Substitutions in an antibody Fv directed at a glutaredoxin domain-containing protein

The target is a glutaredoxin domain-containing protein from Acidobacteriota.

Target sequence: MSADEREPTTRRSDATERVPVTLYVVPGCPLCAQARAWLKQHRVSYVERDVANDFGALRTMYRLTRQPLVPVFERAGRALVRPSAQELTEFLL

Starting Fv, numbered sequentially along each chain: VH: QVQLLESGGGLVQPGRSLRLSCAASGFTLSDQYMHWVRQPPGKGLEWVSGSSGSGSTTVYADSVKGRFTISRDSAKNSLHLQMNSLRVEDTALYYCAKDGFGDGFGGAGFPFFDIWGQGTMVTVSS VL: AIRMTQSPSSLSASVGDRVTITCRASQSISEKLNWYQQKPGKAPNLLIYAADLLMSGVPSRFSGSGSGTDFTLTISSLQPEDFATYYCQQGYSTPATFGGGTKVEIK

Modelled complex:
């Protein structure tokens, strides 16, 4: 049983620690490759969704950002479009 | 504000060359898949060429392959189209356009054109 | 190359009318169909991508539908600024190709 399941009264900032990160990409995207590299370097677990070939993913990204631009980082219903490294650190770490 | 501005059009004789430029402001071209799209006077739209953000992948319509070369100048934040062996059929308003996803690799993407310049006119006539 | 057949080639309509434009692909293009508006002397303006996703700032009276080979652009209540030529475009395979356009004119 994980530590996140032990105490529902934990401060709100801990509630997102186990929520997976989703990275929205298109194939062959150099900025998406940089995004992957950043996540791997910082040992952040994530799942990828290809919005050019998975229209469920494209519709989800559209609801989150209202724009088609990739890469997009999403966690717990909040999303950043093409964030800087500093923005990613504040968002995910 | 995001803007694309084409230049370099003109009147030339068949068999001659022209070089078109597209200056981008408000965004970095090397982050964006870019396209040339043309429109003959009074007619519809025809895709001409595309280039990945790095310039490492380029694609061309069959009608221009071997005659036109798409390229970039990252220092000037500009896209170019070198047009050689021009034909009367190449007469058109030439638009520079941005891919809506921003960047992608070749045919793996889904091109749609979210930002367009106002175009530069190329007339090929004897 | 994938051929895109747009119909009608032109139509006349009044302000307030519901307008429907169709686009048919020569083969399935999944949902990789886009719609553009072009006014005289201006560049095309992207309205809809991926069959039914509205670009930011596009009025909600514009809607798209379809998948596979048959696609529709609908303007639910035509406004004076909507008199323009509309183009569909497939992004499924290279080369990207456009329909022949539909000119929407004042009746």
């Amino acid at each position: 049983m994980s530590a996140d399941e032990r105490e529902p009264t934990t401060r709100r900032s801990d509630a997102t620690e186990r929520v997976p990160v989703t990275l929205y990409v298109v194939p062959g995207c150099p900025l998406c490759a940089q995004a992957r590299a950043w996540l791997k370097q910082h040992r952040v677990s994530y799942v990828e969704r290809d919005v050019a070939n998975d229209f469920g993913a494209l519709r989800t990204m559209y609801r989150l950002t209202r724009q088609p631009l990739v890469p997009v980082f999403e966690r717990a219903g909040r999303a950043l479009v093409r964030p800087s490294a500093q923005e990613l650190t504040e968002f995910l770490l | 504000q995001v803007q694309l501005l084409e230049s370099g059009g003109g009147l030339v004789q068949p068999g001659r060359s022209l070089r078109l430029s597209c200056a981008a402001s408000g965004f970095t071209l090397s982050d964006q898949y870019m396209h040339w799209v043309r429109q003959p006077p009074g007619k519809g739209l025809e895709w001409v060429s595309g280039s990945s953000g790095s310039g490492s992948t380029t694609v061309y319509a069959d009608s221009v392959k071997g005659r036109f070369t798409i390229s970039r100048d990252s220092a000037k934040n500009s896209l170019h189209l070198q047009m050689n062996s021009l034909r009367v059929e190449d007469t058109a308003l030439y638009y520079c356009a941005k891919d809506g996803f921003g960047d992608g690799f070749g045919g793996a993407g889904f091109p749609f054109f979210d930002i367009w310049g106002q175009g530069t006119m190329v007339t090929v006539s004897s | 190359a994938i051929r895109m057949t747009q119909s009608p080639s032109s139509l006349s309509a009044s302000v307030g009318d519901r307008v429907t434009i169709t686009c048919r692909a020569s083969q399935s293009i999944s949902e990789k169909l886009n719609w553009y508006q072009q006014k005289p002397g201006k560049a095309p303006n992207l309205l809809i991508y991926a069959a039914d996703l509205l670009m930011s700032g596009v009025p909600s009276r514009f809607s798209g539908s379809g998948s596979g080979t048959d696609f529709t652009l609908t303007i639910s209540s035509l406004q004076p600024e909507d008199f323009a030529t509309y183009y569909c475009q497939q992004g499924y395979s290279t080369p990207a190709t456009f329909g022949g356009g539909t000119k929407v004119e004042i009746k």

All structures and binding effects described here are computed predictions, not measurements.

(1) The first candidate carries heavy-chain G102S, in CDR-H3: predicted binding goes down sharply. The glycine only grazes target Leu69 and Arg82, whereas the serine rests against target Cys29, and neighbouring heavy-chain Phe101 loses its contact with target Ala52. Even a small side chain may disturb the loop here, and the starting design remains the parent sequence.

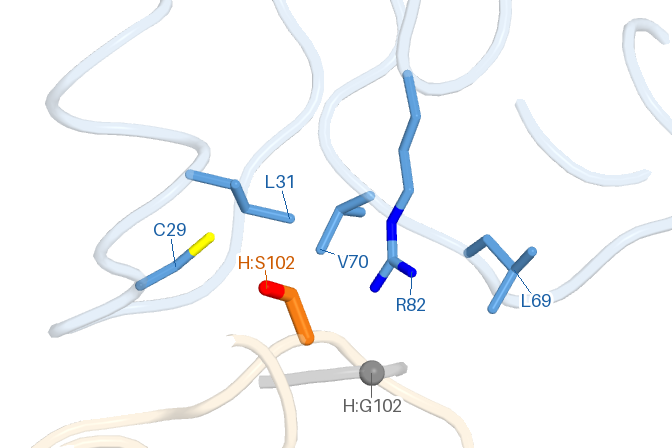
Heavy-chain G102S, with the old side chain in gray, the new one in orange, and target residues including Cys29, Leu69 and Arg82 in blue. In every panel, a dashed line is a polar contact in that particular model; the text follows the consensus of the predictions, so the two can differ.

(2) Introduced into CDR-L1, light-chain E31Y improves the predicted affinity. The glutamate lies against target Phe55 and forms a salt bridge with target Arg59. Tyrosine gives up the bridge, but both packs against Phe55 and hydrogen-bonds to its backbone, while heavy-chain Phe110 and light-chain Lys32 lose contact with that residue. An aromatic partner for Phe55 appears to outweigh these losses, and E31Y enters the parent sequence.

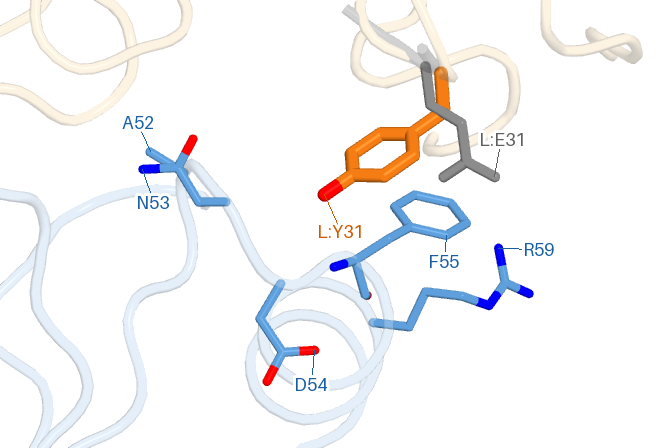
Light-chain E31Y beside target Asn53, Asp54, Phe55 and Arg59.

(3) Heavy-chain G100L, in CDR-H3, seems to diminish the modelled affinity greatly. Glycine skirts target Pro68 and Leu69, and leucine makes fuller contact with Pro68. However, heavy-chain Asp31 loses target Leu31 and Arg82, and heavy-chain Phe101 loses target Val51, suggesting that the added bulk displaces other parts of the binding site.

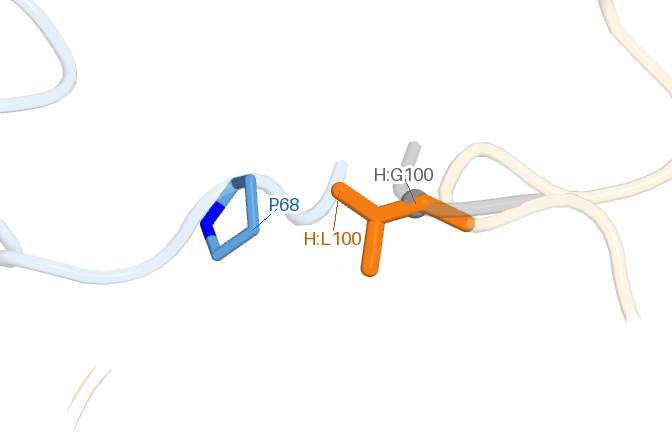
Heavy-chain G100L beside target Pro68.

(4) Consider heavy-chain G100A, which worsens predicted binding, though less severely than leucine. Alanine also reaches target Pro68, but hydrogen bonds to target Arg82, Val70 and Asn53 disappear, and heavy-chain Lys98 approaches the similarly charged Arg82. Even a methyl group appears hard to accommodate, so the parent sequence keeps its glycine.

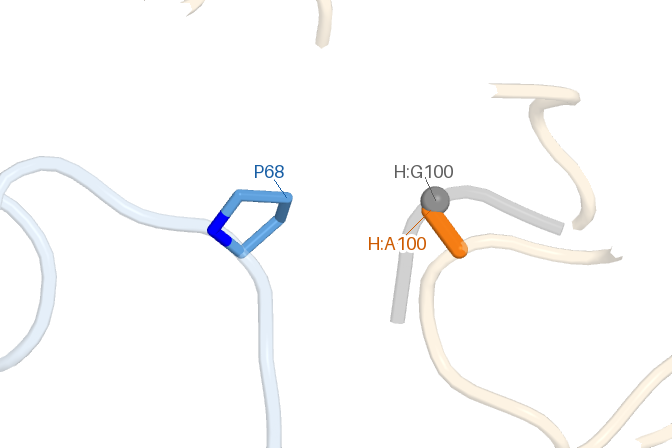
Heavy-chain G100A with target Pro68.

(5) Scoring heavy-chain G104N, in CDR-H3, suggests much poorer binding to the target. Glycine runs lightly along the target loop from Val26 to Cys29, while asparagine brushes only Val26 and Pro27. Hydrogen bonds to target Arg82 and Val70 are again lost. The close fit of the two loops probably relies on the small size or backbone freedom of glycine.

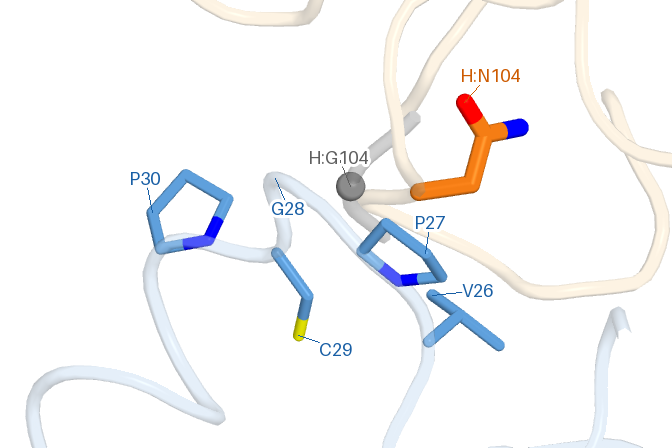
Heavy-chain G104N alongside target Val26 to Pro30.

(6) With light-chain Y31F, predicted binding stays about level. Phenylalanine retains the packing against target Phe55 but loses the hydrogen bond to its backbone. This implies that the ring, more than the hydroxyl, accounts for the earlier gain over glutamate. Tyrosine stays in the parent sequence.

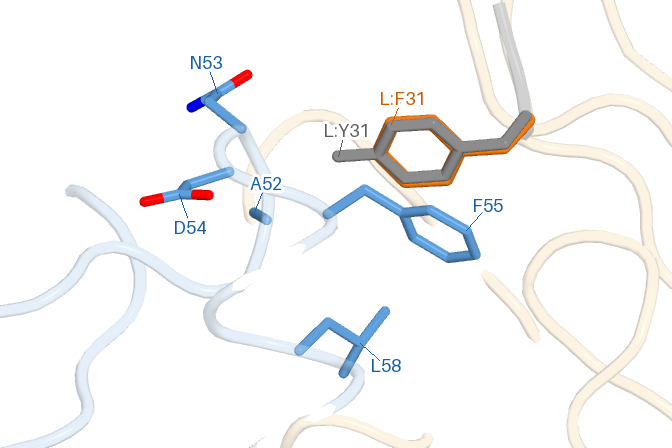
Light-chain Y31F near target Asn53, Phe55 and Leu58.

(7) Introduced into CDR-H3, heavy-chain D103G gives a greatly improved computed affinity. Aspartate sits against target Pro30, whereas glycine only skims target Val26, Pro27 and Cys29. The new contacts arise elsewhere in the heavy chain: Gly104 pairs its backbone with that of target Pro27, Tyr33 meets target Gly28, and Gln32 hydrogen-bonds to target Arg82. In exchange, heavy-chain Asp31 and Phe101 lose their backbone bonds to target Arg82 and Val70, and heavy-chain Phe105 leaves Gly28. Removing a charged side chain plausibly lets CDR-H3 settle against this largely nonpolar stretch. D103G is carried forward.

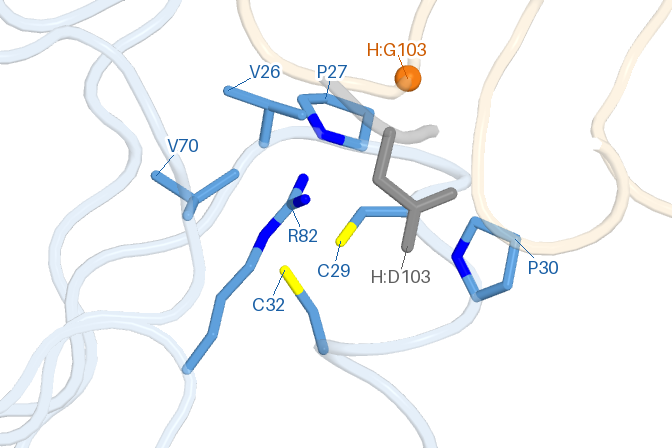
Heavy-chain D103G facing target Val26, Pro27, Cys29 and Pro30.

(8) Together, heavy-chain Y33F, G103P and F112S seem to diminish predicted affinity severely. No reliable bound arrangement emerges, so the new contacts are unknown. The substitutions remove a hydroxyl from the CDR-H1 ring on target Gly28, stiffen CDR-H3 near target Pro27, and delete a ring that covers target Pro68. Any of them could be responsible.

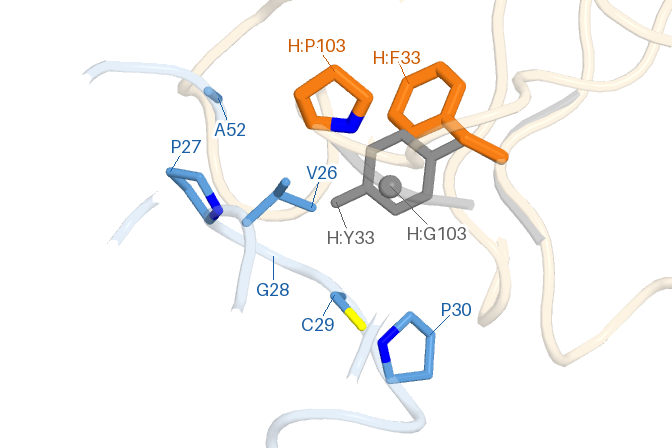
Heavy-chain G103P and Y33F, superimposed on the pose of the parent sequence, near target Val26 to Pro30 and Ala52.

(9) Consider heavy-chain G107T, in CDR-H3, which is expected to worsen binding. Glycine has marginal contact with target Asn53, and threonine finds no lasting partner. Adjacent heavy-chain Ala108 loses its backbone hydrogen bond to Asn53, perhaps because a β-branched residue restricts the shape of the loop.

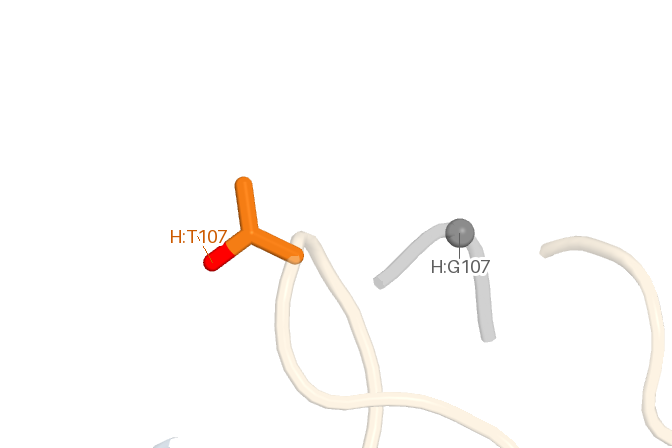
Heavy-chain G107T, with the earlier binder superimposed on the new pose and no target residue near enough to draw.

(10) Scoring light-chain K32Q, in CDR-L1, suggests far poorer binding in the model. Lysine hydrogen-bonds to target Asn53 and the backbone of target Ala52, while the shorter, neutral glutamine scarcely reaches Ala52. The three heavy-chain contacts gained with D103G also vanish, so the lysine may help to position the whole Fv.

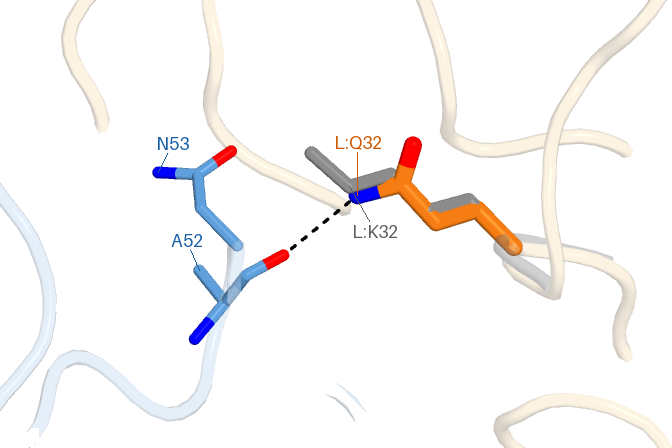
Light-chain K32Q beside target Ala52 and Asn53.

(11) With light-chain L54T, in CDR-L2, predicted binding goes down. Both residues make the same backbone hydrogen bond to target Tyr62, so the contacts do not explain the decline. Leucine is retained.

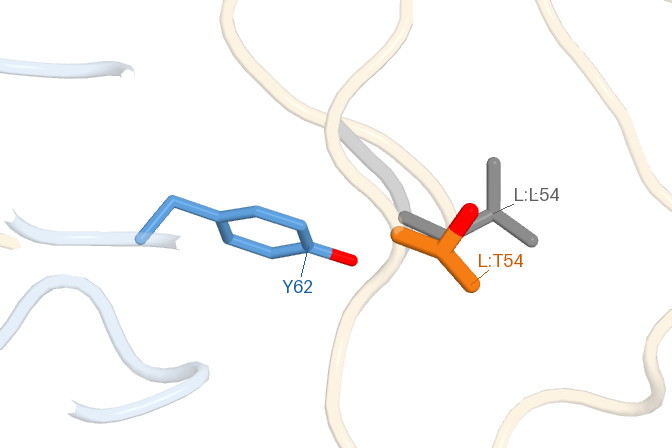
Light-chain L54T next to target Tyr62.

(12) Introduced into CDR-H3, heavy-chain F110L leaves the computed affinity badly compromised. The phenyl ring rests on target Ala52, which leucine hardly reaches. The heavy chain also loses packing against target Gly28 and hydrogen bonds to target Pro27 and Asn53, suggesting that the larger ring braces the surrounding loops.

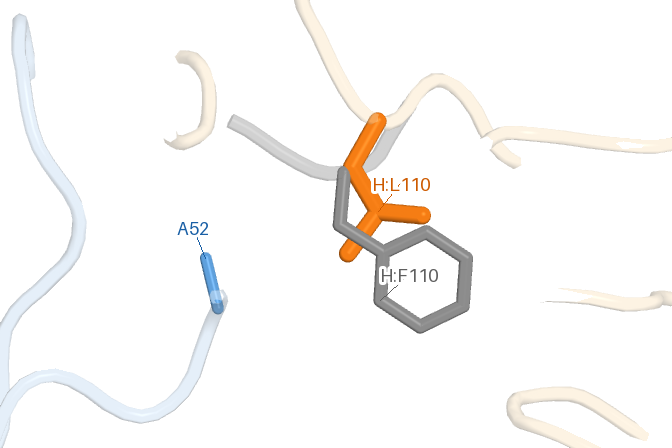
Heavy-chain F110L beside target Ala52.

(13) The candidate combining heavy-chain Y33D and F101N with light-chain Y49Q seems to diminish predicted affinity drastically. In the parent sequence, heavy-chain Phe101 nestles among target Val26, Val51, Ala52, Leu58 and Pro68, heavy-chain Tyr33 covers target Gly28, and light-chain Tyr49 spans target Tyr62 and Pro68. Smaller polar residues probably suit these surfaces poorly, but the complex cannot be placed with confidence, and no single substitution can be blamed.

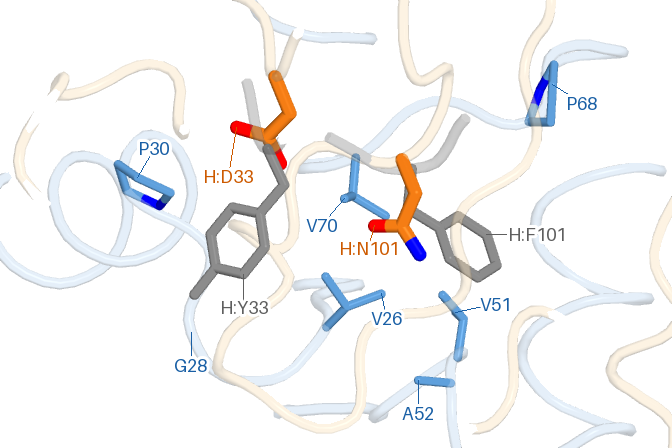
Heavy-chain F101N and Y33D with target Val26, Gly28, Val51 and Pro68.

(14) Consider heavy-chain K98L and F101M with light-chain L54F, which together worsen modelled binding greatly. Methionine keeps most of the hydrophobic contacts of heavy-chain Phe101, but loses target Ala52 and a backbone bond to target Arg82. The new leucine lacks the lysine's faint contact with target Leu69, while the new phenylalanine preserves the backbone bond to target Tyr62. Heavy-chain Gln32 also releases Arg82. A flexible chain may fill the hydrophobic patch less well than a ring, although the three effects cannot be separated.

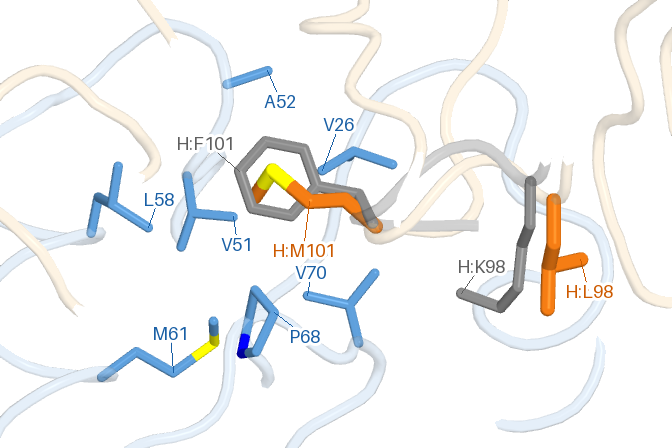
Heavy-chain F101M and K98L with target Val26, Val51, Ala52, Leu58 and Pro68.

(15) Scoring heavy-chain Q32E and A108R with light-chain D52E suggests better predicted binding. In CDR-H1, glutamate turns a hydrogen bond with target Arg82 into a salt bridge. In CDR-L2, the longer acid keeps the bridge to target Arg59 and also reaches target Phe55. In CDR-H3, arginine retains the backbone bond to target Asn53 but loses alanine's packing against target Pro27. Heavy-chain Tyr33, Phe101 and Gly104 lose their respective contacts with target Gly28, Ala52 and Pro27. Better placed acids may explain the gain, but none is tested alone, and all three substitutions join the parent sequence.

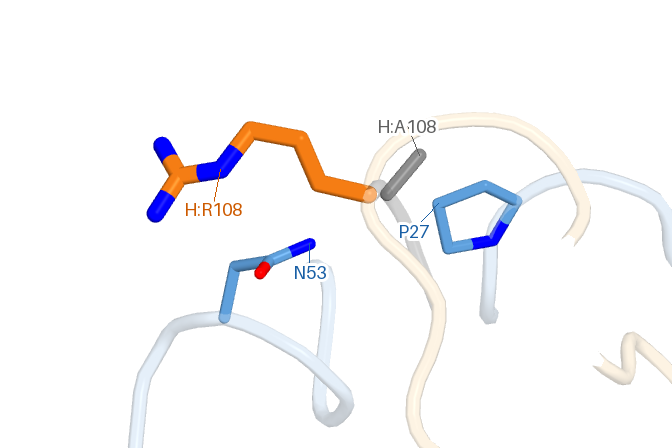
Heavy-chain A108R near target Pro27 and Asn53.

(16) With heavy-chain G100K, predicted binding falls steeply. Lysine packs against target Leu69, which glycine only grazes, but brings a positive charge close to target Arg82. Light-chain Tyr31 also loses a bond to the backbone of target Asn53. Repulsion may contribute, yet alanine and leucine also fare poorly, so a need for glycine is the simpler inference.

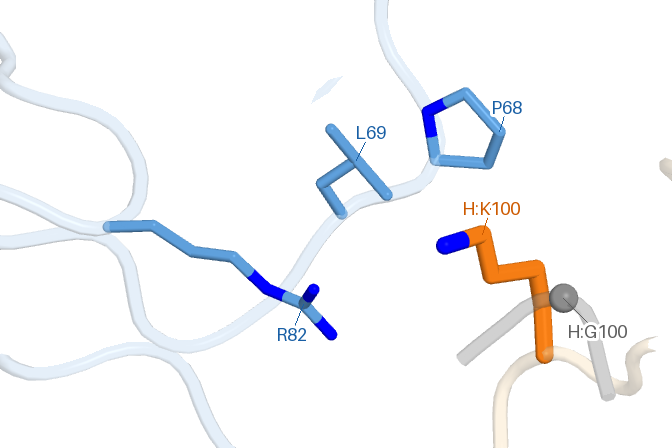
Heavy-chain G100K among target Pro68, Leu69 and Arg82.

(17) Introduced into the framework, light-chain Y49G gives a severely compromised predicted affinity. Tyrosine lies across target Tyr62 and Pro68, and glycine holds neither. Light-chain Met55 shifts from Pro68 to Tyr62, and light-chain Tyr31 loses bonds to the target backbone at Asn53 and Asp54. New CDR-H3 contacts with target Pro68 and Pro27 apparently cannot compensate for the missing ring.

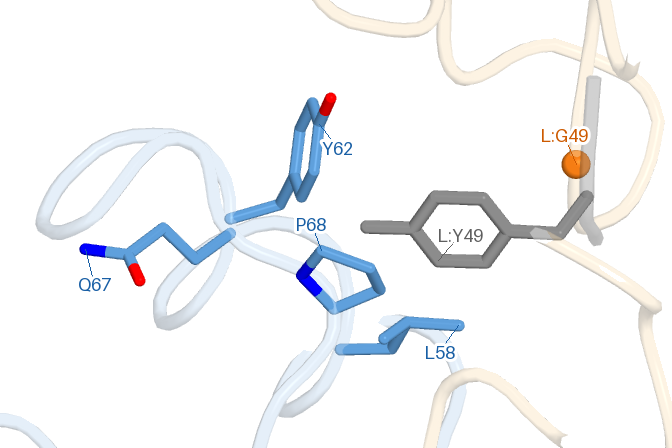
Light-chain Y49G with target Leu58, Tyr62, Gln67 and Pro68.

The best design overall is candidate 15, which is predicted to bind far better than the starting Fv and has a confidently modelled interface. It carries heavy-chain Q32E, D103G and A108R together with light-chain E31Y and D52E.

Final sequence: VH: QVQLLESGGGLVQPGRSLRLSCAASGFTLSDEYMHWVRQPPGKGLEWVSGSSGSGSTTVYADSVKGRFTISRDSAKNSLHLQMNSLRVEDTALYYCAKDGFGGGFGGRGFPFFDIWGQGTMVTVSS VL: AIRMTQSPSSLSASVGDRVTITCRASQSISYKLNWYQQKPGKAPNLLIYAAELLMSGVPSRFSGSGSGTDFTLTISSLQPEDFATYYCQQGYSTPATFGGGTKVEIK

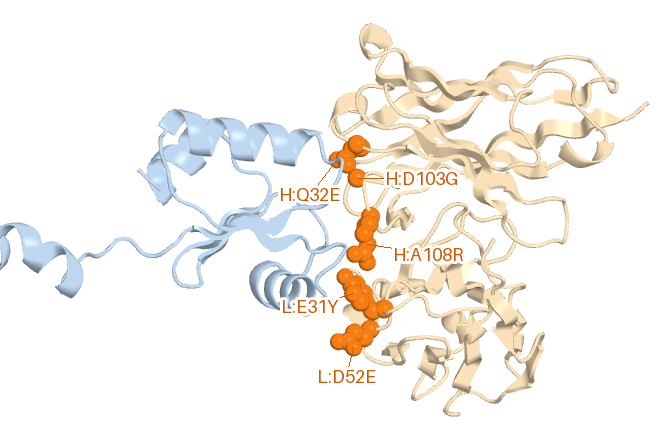
The whole final complex, with the target in pale blue, the binder in pale orange, and side chains that differ from the start as orange spheres.

Against this target, the predictions favor an aromatic core. Heavy-chain Phe101 occupies the patch formed by target Val26, Val51, Leu58 and Pro68, while heavy-chain Phe110 and Phe112 cover target Ala52 and Pro68. Light-chain Tyr49 spans target Tyr62 and Pro68, and either tyrosine or phenylalanine at light-chain position 31 suits target Phe55. Around this core, they favor light-chain Lys32 for hydrogen bonds to target Ala52 and Asn53, and leucine at light-chain position 54. Glutamates at heavy-chain position 32 and light-chain position 52 complement target Arg82 and Arg59, although their support comes from one combined candidate.

The predictions also favor glycine at heavy-chain positions 100, 102, 103, 104 and 107, where CDR-H3 appears to need room or flexibility. The changes to avoid are adding side chains at these positions, even ones that make a new contact, removing the aromatic rings, and probably placing positive charge beside target Arg82.